# Reshaping a nanobody against a Vibrionaceae phage protein

The surface covered by this nanobody, on a phage protein from Vibrionaceae, combined a strand rich in aromatic and aliphatic side chains, an adjoining arginine, and an acidic stretch ending in a tyrosine.

Target sequence: MAIQAVEVKRDEMGNFVHPDYPWALESGDYADVAMWFVDHGLFYQVDLFDRSASEELKREFYQSESKNLTIWNPKPPCAGAFLLAIQNYEDEPYAVWAVHAEQIRAV

Starting nanobody: QVQLQESGGGLVQPGGSLRLSCAASGSILGDFDVGWYRQPPGKQREWVATILVLGRTSYADSVKGRFAISRDNAKNTVYLQMNDLKPEDTAVYYCNAMYFIEESWGQGTQVTVSS

Folding the sequences together gives this model.
């Protein structure tokens, strides 16, 4: 079955996880990560908050006691990309995007 | 497009150690999944180790416990620490970087483990 975009419903802290999220990205087993994306015909991109957010947004987030991610709205890397996750893991916020490889021109 | 340059290869005796470097220019390597591959003489290129953007690492069974991959974002460089080297580790070692649909390879560095 093709993995499909779902409605992004972020929780009160701004977290979102797609139902089919590839938990292998958290474990670091590259063979499982590579296989999962290949088997589903997907390219993916990880957006790290510390590298993508403005200095003003980073200051706001890290000076807060709540560490609420609702202030961060990462943008898709291309048309047709859909979100697999927005999470804050051990104060390292990140977003994971996917796009179907068939939607990308070969050149 | 990111440009990759491997270094640190050479001749070493069995049981020895080497540290390979994969230095990048043109892009920030910290946004890439970075892997090391090797091509032994007369054989196909095989995967060795990978470090993901999120920092998780993984290794081929043949090198687990002996090799360690790491990333230094300040230097825009990924390393492969190779310990307890064996003649079977003799190969040209290649660095690979993946970002979304972009894939780049270095030119390779020779590692020779011989008495």
């Amino acid at each position: 079955m093709a993995i499909q975009a779902v409605e992004v419903k972020r929780d009160e802290m701004g977290n979102f996880v797609h139902p089919d999220y590839p938990w292998a990205l958290e474990s670091g087993d590259y063979a499982d990560v590579a296989m999962w994306f290949v088997d589903h015909g997907l390219f993916y991109q990880v957006d790290l908050f510390d590298r993508s957010a403005s200095e003003e947004l980073k200051r706001e987030f890290y000076q807060s006691e709540s560490k609420n991610l609702t202030i961060w709205n990462p943008k898709p890397p291309c048309a047709g990309a859909f979100l697999l996750a927005i999470q804050n893991y051990e104060d390292e916020p990140y977003a994971v995007w996917a796009v179907h490889a068939e939607q990308i021109r070969a050149v | 497009q990111v440009q990759l340059q491997e270094s640190g290869g050479g001749l070493v005796q069995p049981g020895g150690s080497l540290r390979l470097s994969c230095a990048a220019s043109g892009s920030i390597l910290g946004d890439f999944d970075v892997g090391w591959y090797r091509q032994p003489p007369g054989k196909q290129r095989e995967w060795v180790a990978t470090i993901l953007v999120l920092g998780r690492t993984s290794y081929a069974d043949s090198v687990k416990g002996r090799f360690a991959i790491s990333r230094d974002n300040a230097k825009n460089t990924v390393y492969l620490q190779m310990n307890d080297l064996k003649p079977e580790d003799t190969a040209v070692y290649y660095c690979n970087a993946m970002y979304f649909i972009e894939e780049s390879w270095g030119q390779g560095t020779q590692v020779t483990v011989s008495s």

With residues numbered sequentially along each chain, CDR1 reached target R51 and Y44. CDR2 covered target E26 through Y30 and the hydrophobic V46, L48 and Y94, while CDR3 lay around target F43 through Q45.

Every structure and effect here came from computational prediction, with nothing measured. Each step made swaps in the best nanobody so far, the incumbent, and was compared with it.

## 1. R56Y and S58Q

For binding the target, R56Y with S58Q was predicted to be detrimental. Both original CDR2 residues had hydrogen-bonded to the target backbone, R56 at E26 and S58 at G28 and Y30. The variant could not be placed reliably, so we cannot tell which replacement fitted poorly.

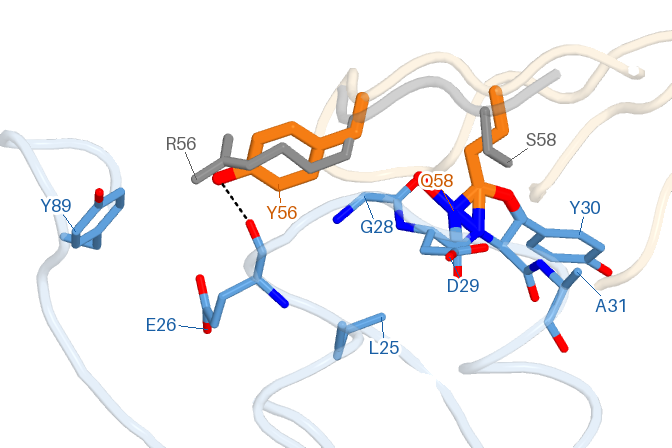
R56Y and S58Q near target E26, G28, D29 and Y30, with old side chains gray, new ones orange and target residues blue. In every panel, a dashed line is a polar contact in that particular model; the description keeps to bonds found in a majority of the models.

## 2. T50I and V53N

Predicted affinity after T50I and V53N was sharply reduced. Binder T50 had touched target Y30, and V53 had rested against target V46 and L48. No dependable structure emerged. A polar asparagine may suit that greasy patch badly, though the isoleucine could also have contributed.

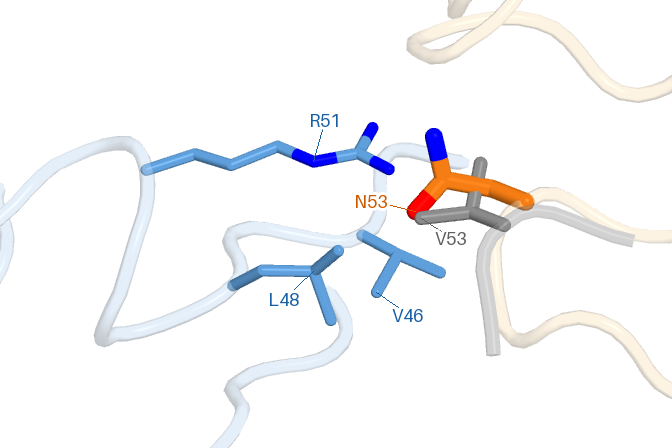
V53N beside target V46, L48 and R51.

## 3. L54Y and F100R

With L54Y and F100R, modelled binding dropped steeply and the docking became uncertain. Binder L54 had met target V46 and Y94, while F100 nestled among target F43, Y44, Q45, P77, C78 and V99. Burying a charge in that largely nonpolar pocket would plausibly be costly, although arginine was not tested alone.

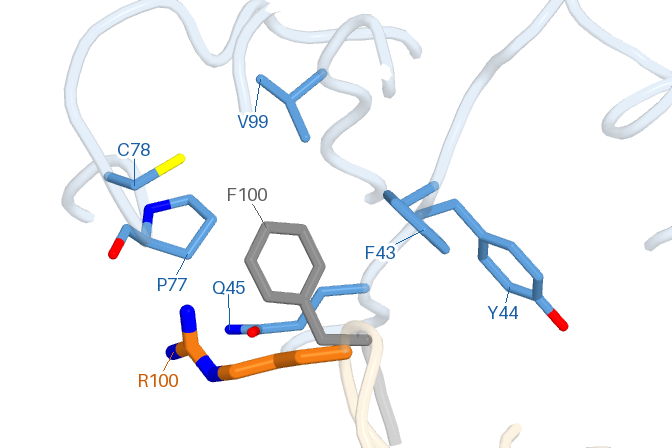
F100R, laid onto the earlier design's pose, among target F43, Y44, Q45, P77, C78 and V99.

## 4. G30R

G30R in CDR1 favored binding in the prediction and became the incumbent. The glycine's backbone hydrogen bond to target R51 gave way to arginine lying against target L48, and binder I28 gained contact with R51. Arginine's long aliphatic stem probably helped cover the leucine.

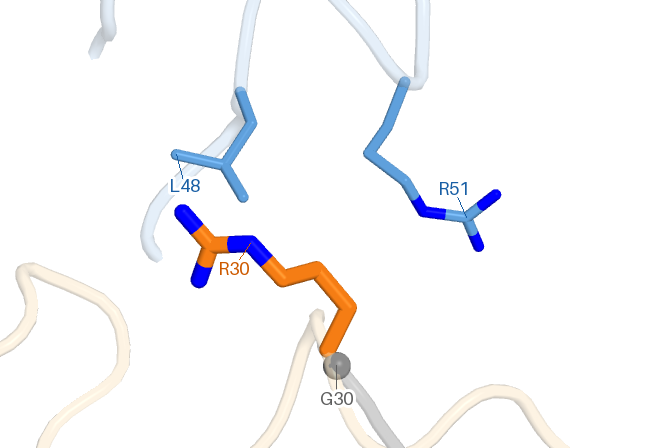
G30R with target L48 and R51.

## 5. L52N and L54F

Adding L52N and L54F was expected to make binding much weaker. These leucines had supplied nonpolar contacts, L52 to target Y30 and L54 to target V46 and Y94. Added polarity at one or bulk at the other might have spoiled the fit, but no trustworthy arrangement was available to check.

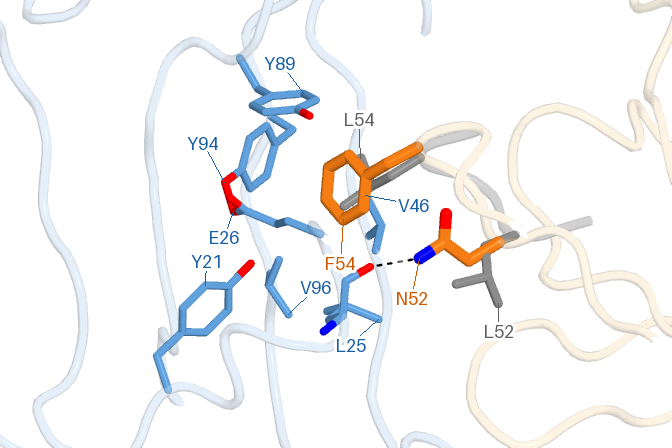
L52N and L54F near target L25, V46 and Y94.

## 6. Y99N and F100L

Y99N with F100L was strongly detrimental to computed binding. Binder Y99 had leaned on target Q45 and hydrogen-bonded to it, while F100 filled the adjacent pocket. The new complex was too uncertain to read, though shrinking both rings probably left CDR3 less surface to offer.

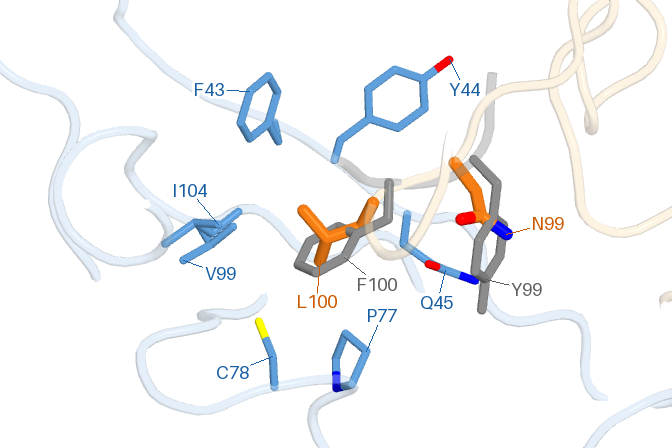
Y99N and F100L near target F43, Y44, Q45 and V99.

## 7. D33E

Affinity after D33E was predicted to be greatly reduced. Binder D33 had hydrogen-bonded to target Y44, and the variant found no convincing placement. Glutamate keeps the charge but adds a methylene, so these surroundings apparently could not accommodate the extra length.

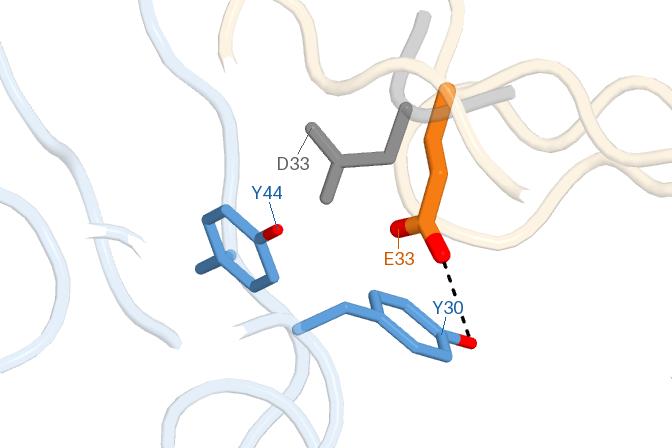
D33E near target Y30 and Y44.

## 8. Y99W

When Y99W was tried, modelled binding fell. Tryptophan still lay against target Q45 but lost the tyrosine's hydrogen bond to it. That suggested a polar partner mattered more here than a larger ring.

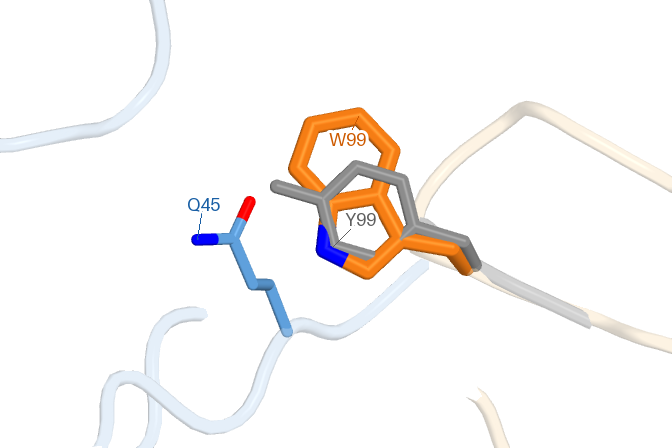
Y99W beside target Q45.

## 9. L54S

L54S in CDR2 heavily disfavored predicted binding and left the nanobody's position unresolved. Serine is small and polar, so it presumably could not replace leucine's hydrophobic cover over target V46 and Y94.

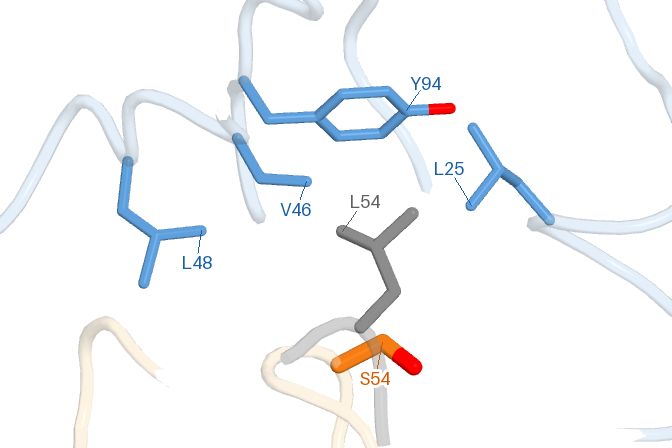
L54S, laid onto the earlier design's pose, near target V46, L48 and Y94.

## 10. D31F and T50E

Adding D31F and T50E was expected to weaken binding. Binder F31 touched target L48 and R51 but gave up the salt bridge to R51. Binder E50, replacing a contact with target Y30, sat near the like charge of target D32.

Elsewhere, binder Y99 gained contact and a hydrogen bond with target R51, while I28 lost touch with it. Binder W47 lost its contact with target Y30, and S58 its bond to that residue's backbone. Either electrostatic change could explain the decline.

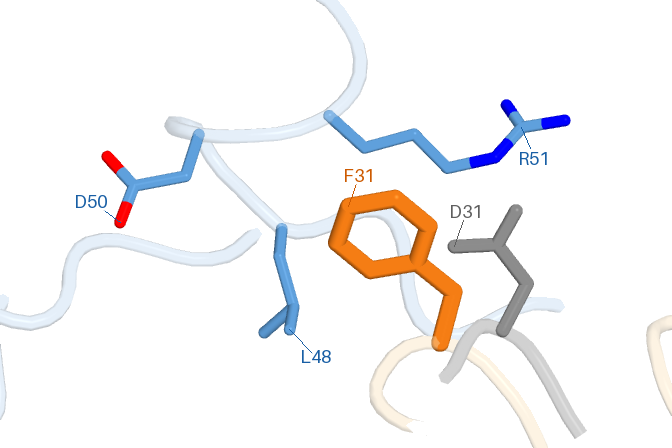
D31F near target L48, D50 and R51.

## 11. R56A

As far as predicted binding went, R56A was roughly neutral, and the incumbent stayed. Alanine kept contact with target S27 but lost the contact and backbone hydrogen bond at target E26, which binder L54 now touched. The arginine therefore seemed dispensable.

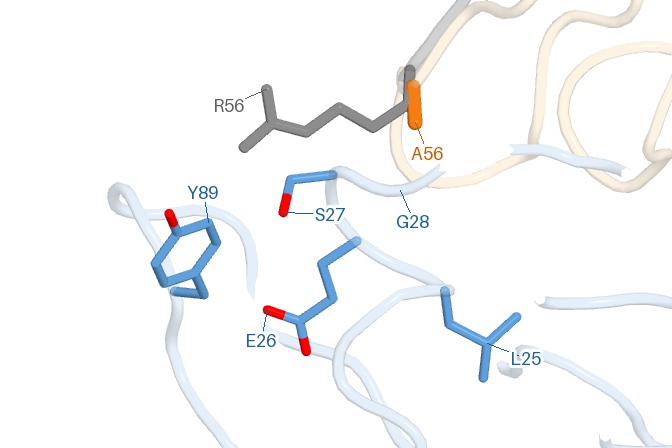
R56A near target E26, S27 and G28.

## 12. S58L

Computed affinity after S58L was reduced. Leucine touched target D29 and Y30 but could not reproduce serine's hydrogen bond to the Y30 backbone. A small hydroxyl group apparently served this polar spot better.

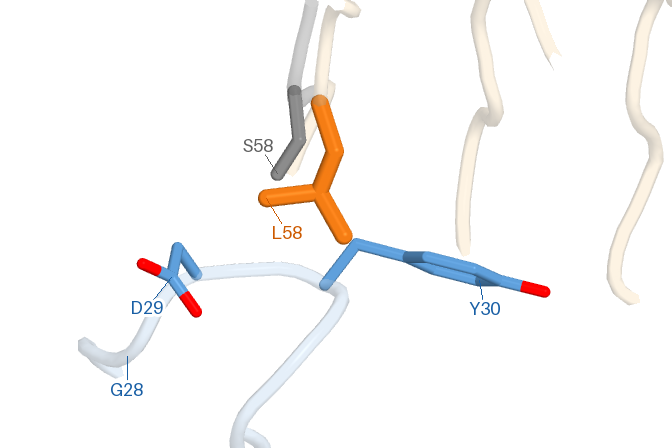
S58L beside target G28, D29 and Y30.

## 13. T50Y and Y99R

With T50Y and Y99R, modelled binding rose substantially, and both swaps entered the incumbent. Binder Y50 met target Y30, as threonine had. Binder R99 still lay along target Q45, but traded the hydrogen bond there for one to the target V46 backbone and a salt bridge with target D47. That charge pairing was an attractive explanation, though neither swap was isolated.

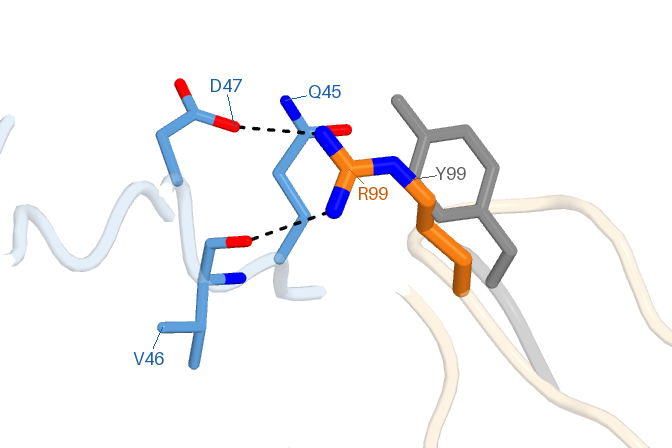
Y99R with target Q45, V46 and D47.

## 14. D33E and L54N

D33E with L54N strongly disfavored binding in the prediction, and no reliable complex formed. The swaps altered the binder's hydrogen-bond partner for target Y44 and put a polar group where leucine had covered target V46 and Y94. Both echoed earlier losses, so either might have sufficed.

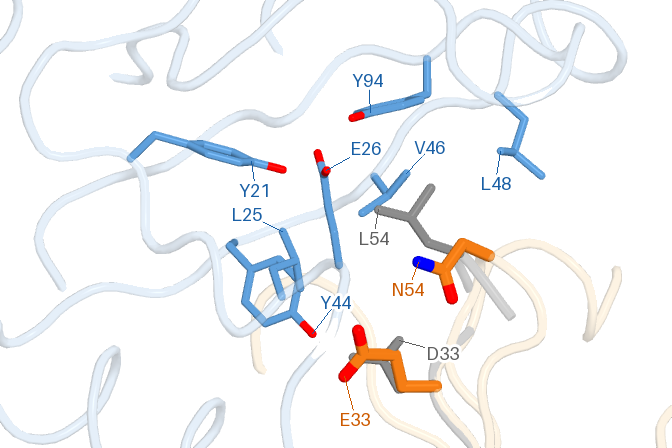
D33E and L54N, laid onto the earlier design's pose, near target Y44, V46 and Y94.

## 15. D31Q and I101F

Adding D31Q and I101F was expected to make binding far weaker. Binder Q31 touched target R51 and hydrogen-bonded to the target L48 backbone, but the salt bridge was gone. Binder F101 kept isoleucine's partners, target F43 and I104. Binder R30 also lost a contact with target R51, and L54 one with target V46. The missing charge probably mattered, although the bulkier ring may have shifted the fit.

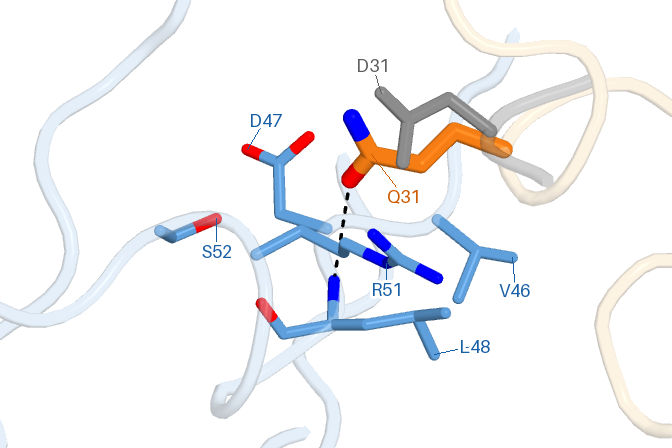
D31Q near target D47, L48 and R51.

## 16. F100V and I101M

F100V with I101M was highly detrimental to predicted binding. Binder V100 no longer reached target P77 or C78, and its backbone hydrogen bond moved from target Y44 to Q45. Binder M101 kept target I104 but exchanged F43 for C78, while R99 lost its bond to the target V46 backbone. An underfilled pocket may have unsettled CDR3.

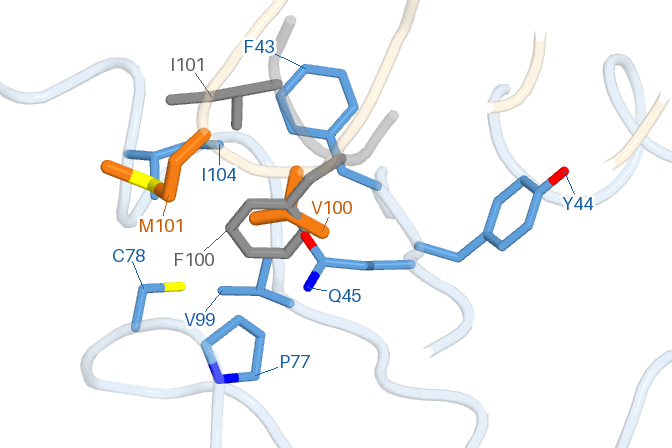
F100V and I101M among target F43, Y44, P77, C78 and I104.

## 17. D33Y and R99I

Modelled affinity after D33Y and R99I was much reduced, with no credible placement. Isoleucine could offer neither arginine's salt bridge to target D47 nor its hydrogen bond to the target V46 backbone. Tyrosine, meanwhile, put a bulky ring where aspartate had bonded to target Y44. Their separate costs remained unknown.

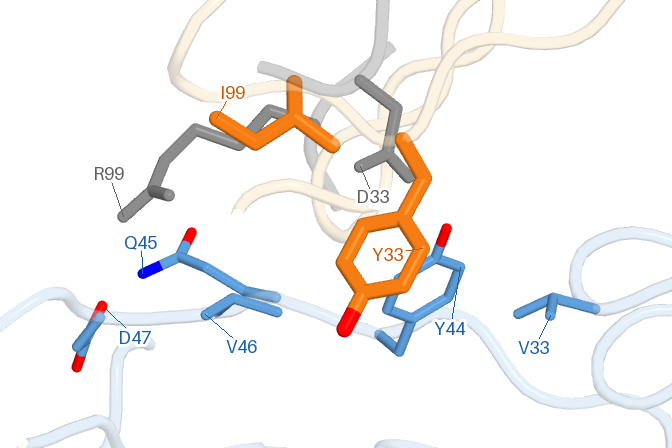
D33Y and R99I near target Y44, V46 and D47.

## 18. D33E and Y50G

When D33E and Y50G were tried, computed binding rose, and the pair joined the incumbent. Binder E33 kept the hydrogen bond to target Y44 and also rested against it. Binder G50 only grazed target Y30, which L52 now contacted. Glutamate had fared badly with threonine or tyrosine at position 50, so glycine may have made room for it, though Y50G was never tested alone.

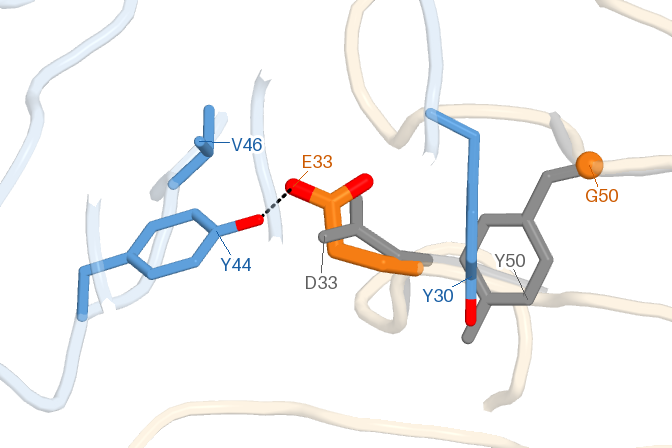
D33E and Y50G near target Y30, Y44 and V46.

## What this target wants

The best design overall came from step 18. It carried G30R, D33E, T50G and Y99R, and was predicted to bind far better than the start, with a confidently modelled interface.

Final nanobody: QVQLQESGGGLVQPGGSLRLSCAASGSILRDFEVGWYRQPPGKQREWVAGILVLGRTSYADSVKGRFAISRDNAKNTVYLQMNDLKPEDTAVYYCNAMRFIEESWGQGTQVTVSS

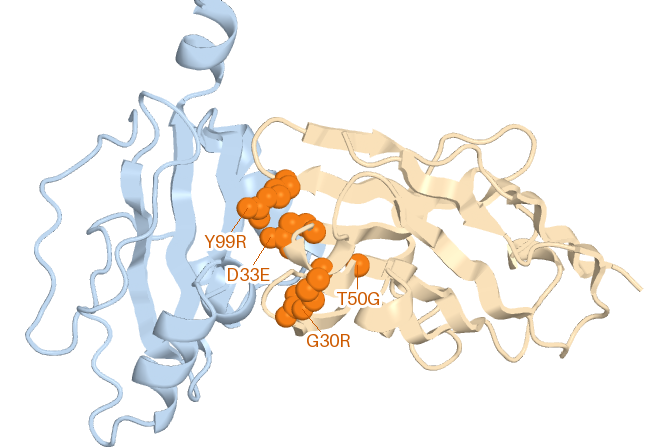
The whole final complex, target pale blue and binder pale orange, with side chains that differ from the start as orange spheres.

The predictions favored a hydrophobic center. Binder F100 filled the pocket running from target F43 to V99, with I101 alongside, and V53 and L54 covered target V46, L48 and Y94. The evidence was clearest for L54, since the others changed only in pairs.

Around that center, they favored complementary charges, with binder D31 facing target R51 and R99 facing target D47. They also preferred a long side chain, arginine, at binder 30 over target L48, and an acid at binder 33 bonding to target Y44. Target Y30 was held by binder Y37, W47, L52 and the small, polar S58, while binder 56 tolerated alanine.

The modelled results argued against polar residues on the hydrophobic patches, replacing F100, removing either salt bridge, giving up the hydrogen bond at binder 58, or placing an acid at binder 50 near target D32. They favored glutamate at binder 33 only together with glycine at 50, so those two positions are best chosen as a pair.